# Ranking minibinder variants against a bacterial TfoX N-terminal domain-containing protein

The target is a TfoX N-terminal domain-containing protein from bacteria.

Target sequence: MSPASPTSEVPGRDDFLRLTEPLLTRPSVTRSTMMGLPCLRVDGAFFASFDTRTGRLLVKLPASTVQSMVADGTAEPFAPAGRTFREWAAIPASRLDDWTSLLTAALDHVAGQPTPPSRPRTRQPRPA

Starting binder: PTFKEYLRRIKRALREYAREGDAAKFEKEADEIVLDVYRLRFEAKNEEERRLIKEIFLLIYAYYFG

Predicted structure:
Amino acid sequence: MSPASPTSEVPGRDDFLRLTEPLLTRPSVTRSTMMGLPCLRVDGAFFASFDTRTGRLLVKLPASTVQSMVADGTAEPFAPAGRTFREWAAIPASRLDDWTSLLTAALDHVAGQPTPPSRPRTRQPRPA
Amino acid sequence: PTFKEYLRRIKRALREYAREGDAAKFEKEADEIVLDVYRLRFEAKNEEERRLIKEIFLLIYAYYFG
Repeated sequence: MSPASPTSEVPGRDDFLRLTEPLLTRPSVTRSTMMGLPCLRVDGAFFASFDTRTGRLLVKLPASTVQSMVADGTAEPFAPAGRTFREWAAIPASRLDDWTSLLTAALDHVAGQPTPPSRPRTRQPRPA
Repeated sequence: PTFKEYLRRIKRALREYAREGDAAKFEKEADEIVLDVYRLRFEAKNEEERRLIKEIFLLIYAYYFG
């Protein structure tokens, strides 16, 4: 017997959607997309995503926390296109038991930051 | 469109976002650019075009993850 509809999706995607659903009861938390990836925002600021190409939870945490997690092997650095984003950690689906606490920590970290201006009034960003 | 044109489009979108604060408008344009450039990246013919592709992606990554 062959499975009628085998999931070829990366493990962890449905877990991300399930584990993040309770966070939406907070009205400042919303779902959106980030370069085609599912993601979450708090007051418009990104704090979590799931990288469907690698099966990793992406969470925004203080840089020192990310550095410690990478050093002890509980997270991987997030360095797309060769640039490390020091406040982002990549967490494998094999650590699924850690995801809820990490999602909560990321939400709290980002919600506790000063809100950046959504529209800078006196200067333009310098992206390059 | 050329990779130079995609770079101009994302830089313009970033300036408009800085002025207007319309994240949904910016993100729609950025997602279209990412999709197009990701498909076209295998057609880069020289080092200049590969640098342009990298610059485009890094500007968009900086918005999302910076």

All structures and binding effects described here are predicted by computation, and none has been measured in a laboratory.

## 1. E27W

E27, on the binder's second helix, forms a salt bridge with target R41. What happens when E27W puts a bulky aromatic ring there?

The mutation is predicted to be strongly deleterious, and the starting design remains the incumbent. The model cannot place the variant reliably, so lost charge pairing and crowding are only plausible explanations.

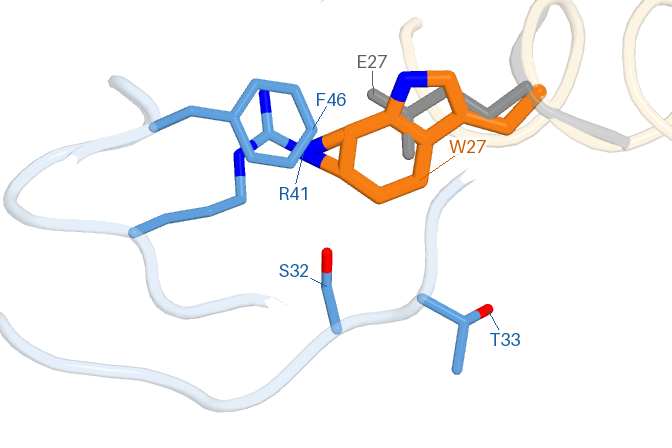
E27W, with the old side chain in gray, the new one in orange, and target S32, T33, R41 and F46 in blue. These views use one predicted model apiece and draw its polar contacts as dashes; a bond that most other predictions lack is treated as absent in the text.

## 2. L58D/Y61W

On the binder's third helix, L58 rests against target A81 and R83, and Y61 against target M35, P80 and F85. How does L58D/Y61W fare?

This variant is expected to reduce affinity and is set aside. The binder shifts, with W61 keeping the same partners and D58 only grazing its own. Lost nonpolar packing at 58 may be responsible, but the larger ring could also contribute.

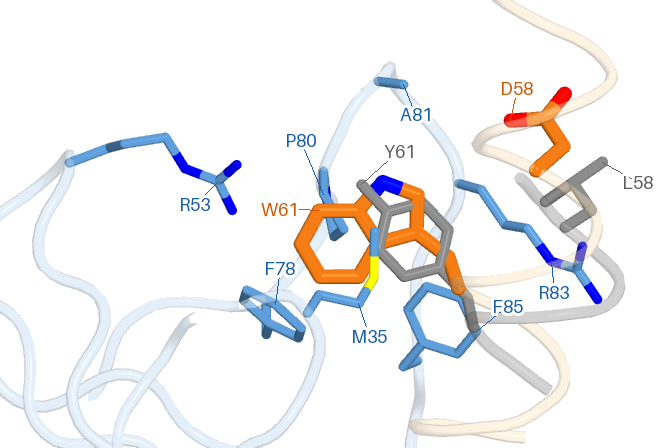
L58D/Y61W near target M35, P80, A81, R83 and F85.

## 3. E27Q

E27Q keeps the size of the glutamate that pairs with target R41 but removes its charge. Does the difference matter?

By the model, the variant is less likely to bind, so E27 stays. The pose changes, and Q27 hardly reaches target R41 and F46. Since both uncharged replacements lose ground, the salt bridge probably matters.

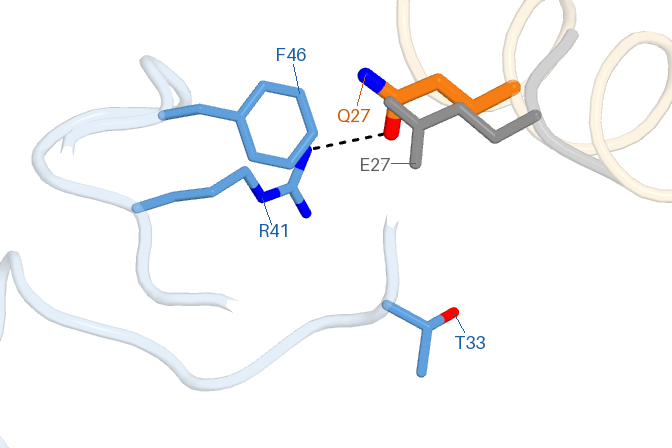
E27Q beside target T33, R41 and F46.

## 4. A62N

Binder A62, on the third helix, only brushes target R83 and F85. What does the longer, polar side chain of A62N do?

It is predicted to be beneficial, and this variant becomes the incumbent. N62 hydrogen bonds to target R83, likely giving the arginine an acceptor that a methyl group cannot supply.

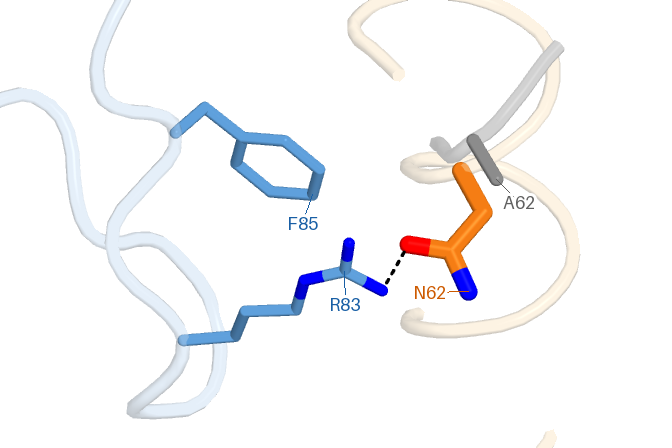
A62N with target R83 and F85.

## 5. E27D/F57A

Binder E27 pairs with target R41, while F57 on the third helix grazes target A81. What follows when E27D/F57A shrinks both?

The pair is predicted to be deleterious, leaving the incumbent in place. D27 retains the salt bridge, A57 has no lasting contact, and binder Y61 gains packing against target F78. These contacts do not explain the decline, and neither mutation can be singled out.

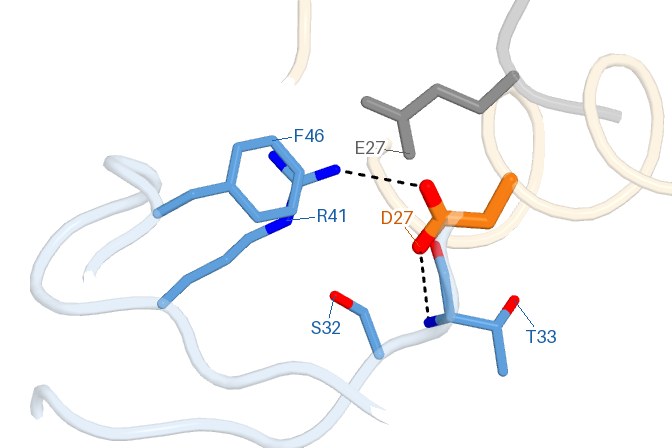
E27D among target S32, T33, R41 and F46.

## 6. Y38R

Y38, on the binder's second helix, lies against target R53. How does Y38R, which trades the ring for a positive charge, compare?

The model finds it about as likely to bind, and Y38 is retained. R38 hydrogen bonds to the backbone of target M35, but both it and the binder's own R41 sit near target R53. Repulsion between like charges may offset the new bond.

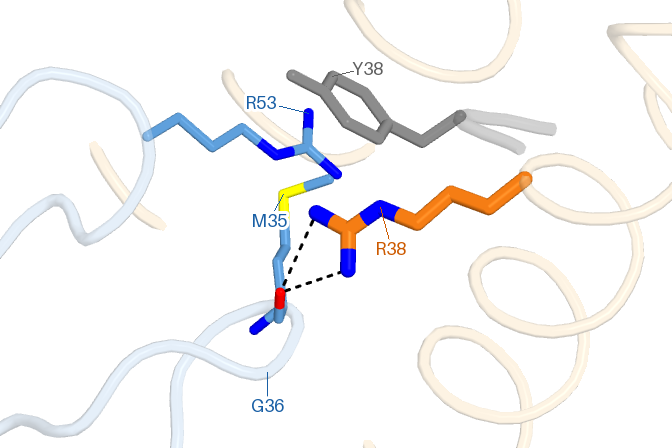
Y38R near target M35, G36 and R53.

## 7. V34R/G66E

Second-helix V34 packs against target M35, and G66, in the binder's terminal loop, lightly touches target K60 and F85. What comes of adding two charges with V34R/G66E?

The variant is expected to enhance affinity, and both mutations join N62 in the incumbent. R34 still packs against target M35 and now hydrogen bonds to its backbone. E66 rests on target F85 and makes a backbone hydrogen bond to target K60.

Together these gains apparently outweigh the losses: binder D31's bond to the target M35 backbone, binder Y38's contact with target R53, and binder F65's with target L58.

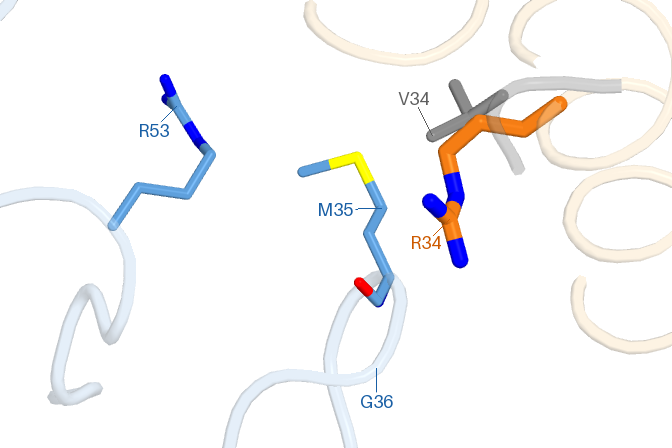
V34R beside target M35, G36 and R53.

## 8. R15D/Y63L

R15 on the binder's first helix has no persistent target contact, whereas Y63 on the third leans on target F46. Where does R15D/Y63L lead?

By the model, this variant is much less likely to bind, and it is dropped. The binder moves, bringing L63 to target P120 and binder Y17 to target R119. Binder F65 loses its packing with target M35, and binder E66 with target F85. Removing the tyrosine may unseat the third helix, though the charge reversal at 15 could also matter.

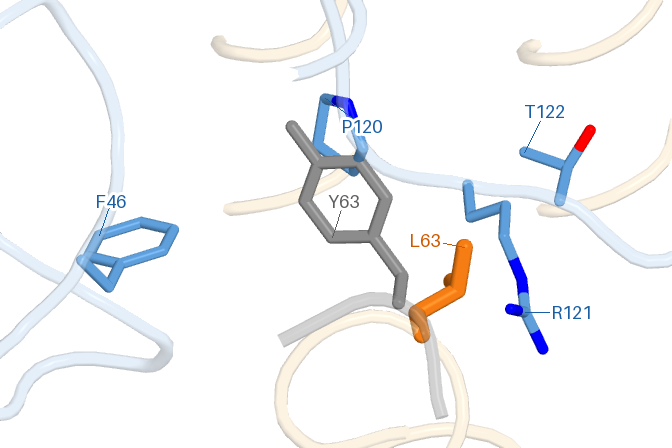
Y63L with target F46, P120, R121 and T122.

## 9. F65N

Binder F65, ending the third helix, nestles among target M34, M35, F78, F85 and W88, with a backbone hydrogen bond to that tryptophan. What is the effect of F65N?

A large reduction in affinity is expected, so F65 stays. No dependable bound structure emerges. A small polar amide presumably cannot fill this greasy pocket as a phenyl ring does.

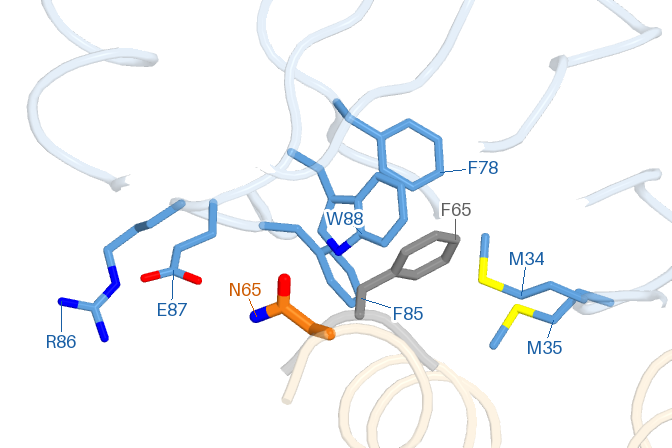
F65N amid target M34, M35, F78, F85 and W88.

## 10. R19A

R19, on the binder's first helix, holds no stable contact with the target. Does trimming it with R19A change anything?

The mutation is predicted to be neutral and is not kept. A19 merely skims target P120, suggesting a peripheral position.

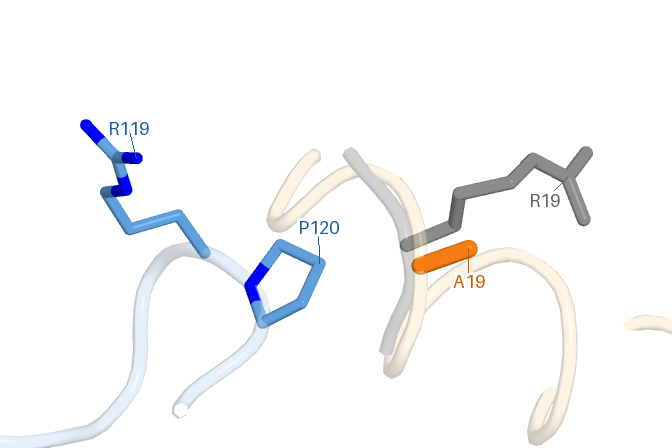
R19A near target R119 and P120.

## 11. N62S

Binder N62 hydrogen bonds to target R83. How does the shorter side chain of N62S compare?

Predicted affinity is about the same, and the incumbent keeps N62. S62 also bonds to target R83, so a hydroxyl seems able to do the amide's job.

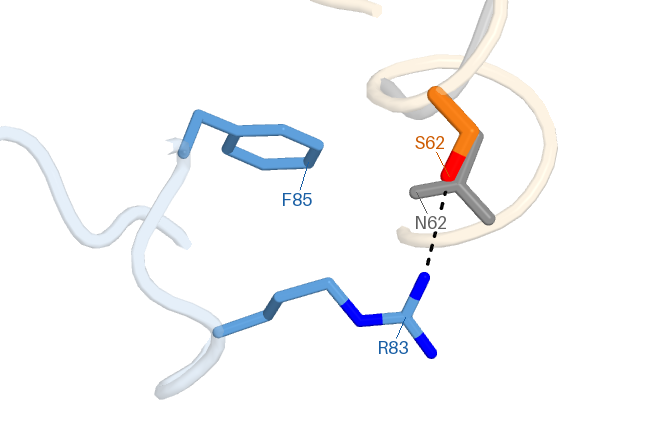
N62S beside target R83 and F85.

## 12. Y64F

Y64, on the binder's third helix, sits against target M34, M35 and F46. What happens when Y64F removes just its hydroxyl?

This is predicted to be deleterious, and the tyrosine remains. F64 has the same neighbors, but the binder repositions and its E66 loses the backbone hydrogen bond to target K60. The hydroxyl may help set the pose, although the contacts do not show how.

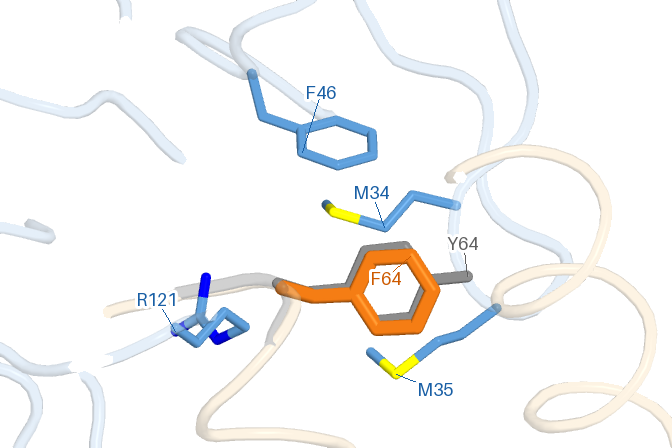
Y64F with target M34, M35, F46 and R121.

## 13. N62E

Binder N62 meets target R83 through a hydrogen bond. What if N62E offers that arginine a full negative charge?

The model rates the mutation neutral, so N62 stays. E62 forms a salt bridge with target R83 and packs against target F85. The cost of stripping water from the charges may cancel any gain, leaving asparagine, serine and glutamate as comparable partners.

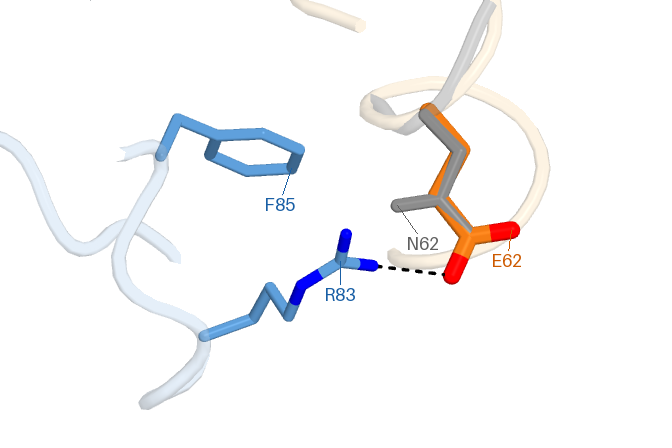
N62E next to target R83 and F85.

## 14. R34F

Binder R34 lies along target M35 and hydrogen bonds to its backbone. How does the aromatic ring of R34F fare there?

The variant is more likely to bind, by the model, and becomes the incumbent. F34 packs against target M35 in an adjusted pose. Binder D31 touches target M34 and regains its bond to the target M35 backbone, and binder Y38 returns to target R53, though binder E66 loses its bond to target K60. The ring probably suits methionine's nonpolar side chain while letting its helix neighbors settle.

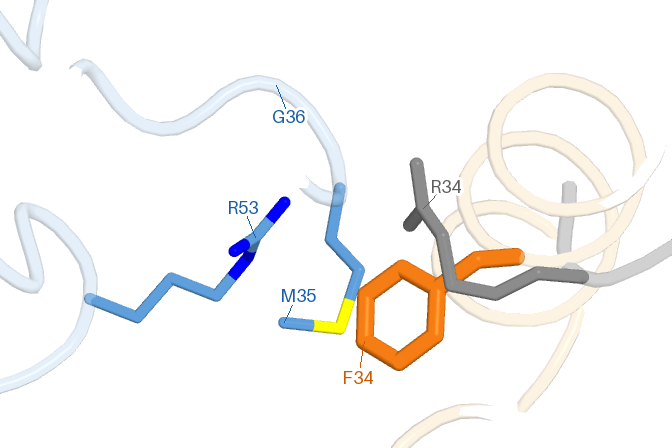
R34F beside target M35, G36 and R53.

## 15. R19S

Binder R19 still lacks a regular partner on the target. What does a small polar residue, through R19S, bring?

No appreciable change in affinity is expected, and R19 is retained. S19 only brushes target T122, which again suggests that this position contributes little.

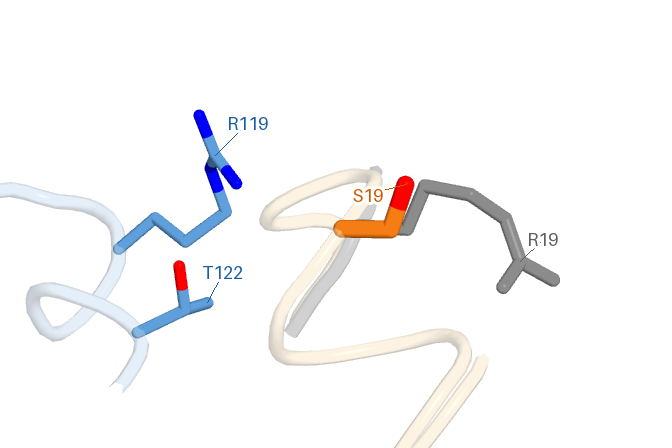
R19S near target R119 and T122.

## 16. L58I/E66Q

Binder L58 touches target A81. Binder E66 now packs against target R83 and F85 and forms a salt bridge with that arginine. How does L58I/E66Q compare?

The pair is predicted to be neutral, so the incumbent stands. I58 contacts target A81 and R83, Q66 exchanges the glutamate's contacts for a backbone hydrogen bond to target K60, and binder D31 loses its packing with target M34. Gains and losses may balance, but the individual effects are unknown.

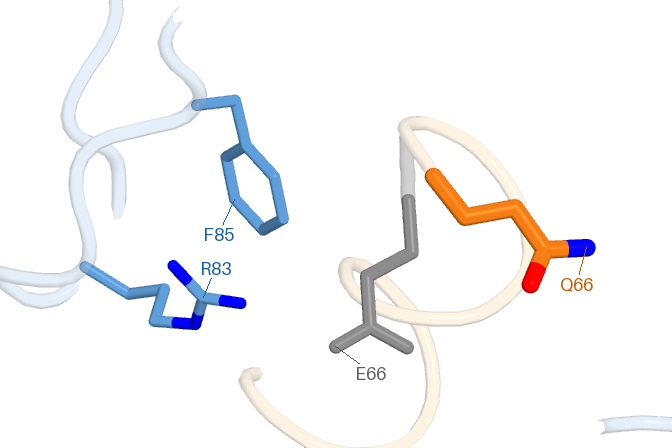
E66Q with target R83 and F85.

## What the predictions favor

The best design overall is variant 14, which carries V34F/A62N/G66E relative to the start. By the model it is far more likely to bind than the starting design, and its interface is predicted with confidence.

Its sequence: PTFKEYLRRIKRALREYAREGDAAKFEKEADEIFLDVYRLRFEAKNEEERRLIKEIFLLIYNYYFE

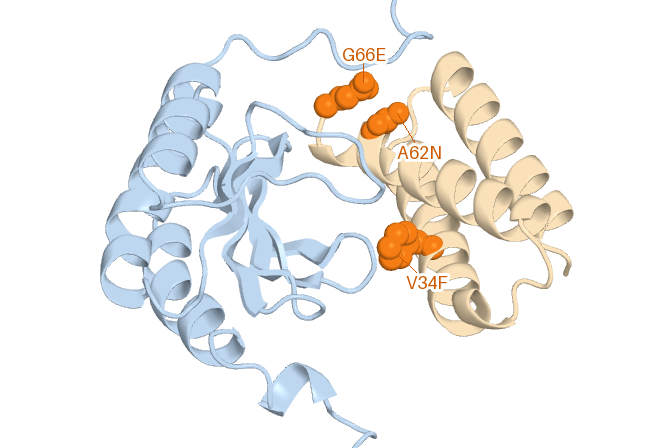
The whole final complex, with the target in pale blue, the binder in pale orange, and side chains that differ from the start as orange spheres.

The predictions favor a nonpolar, largely aromatic core around target M34 and M35. Binder F65 fills the pocket these methionines form with target L58, F78, F85 and W88, flanked by binder Y61 and Y64. Binder F34, L35 and I60 also cover target M35, and at 34 phenylalanine is preferred to arginine.

Around that core, the model favors partners for the target's arginines: glutamate at binder 27 for target R41, and a hydrogen bond acceptor at binder 62 for target R83. Binder E66 also reaches target R83, though its separate contribution is unresolved. Binder position 19 tolerates small replacements.

The predictions argue against uncharged residues at binder 27, a small polar residue at 65, and loss of the hydroxyl at 64. They also disfavor L58D/Y61W, E27D/F57A and especially R15D/Y63L, each judged only as a pair.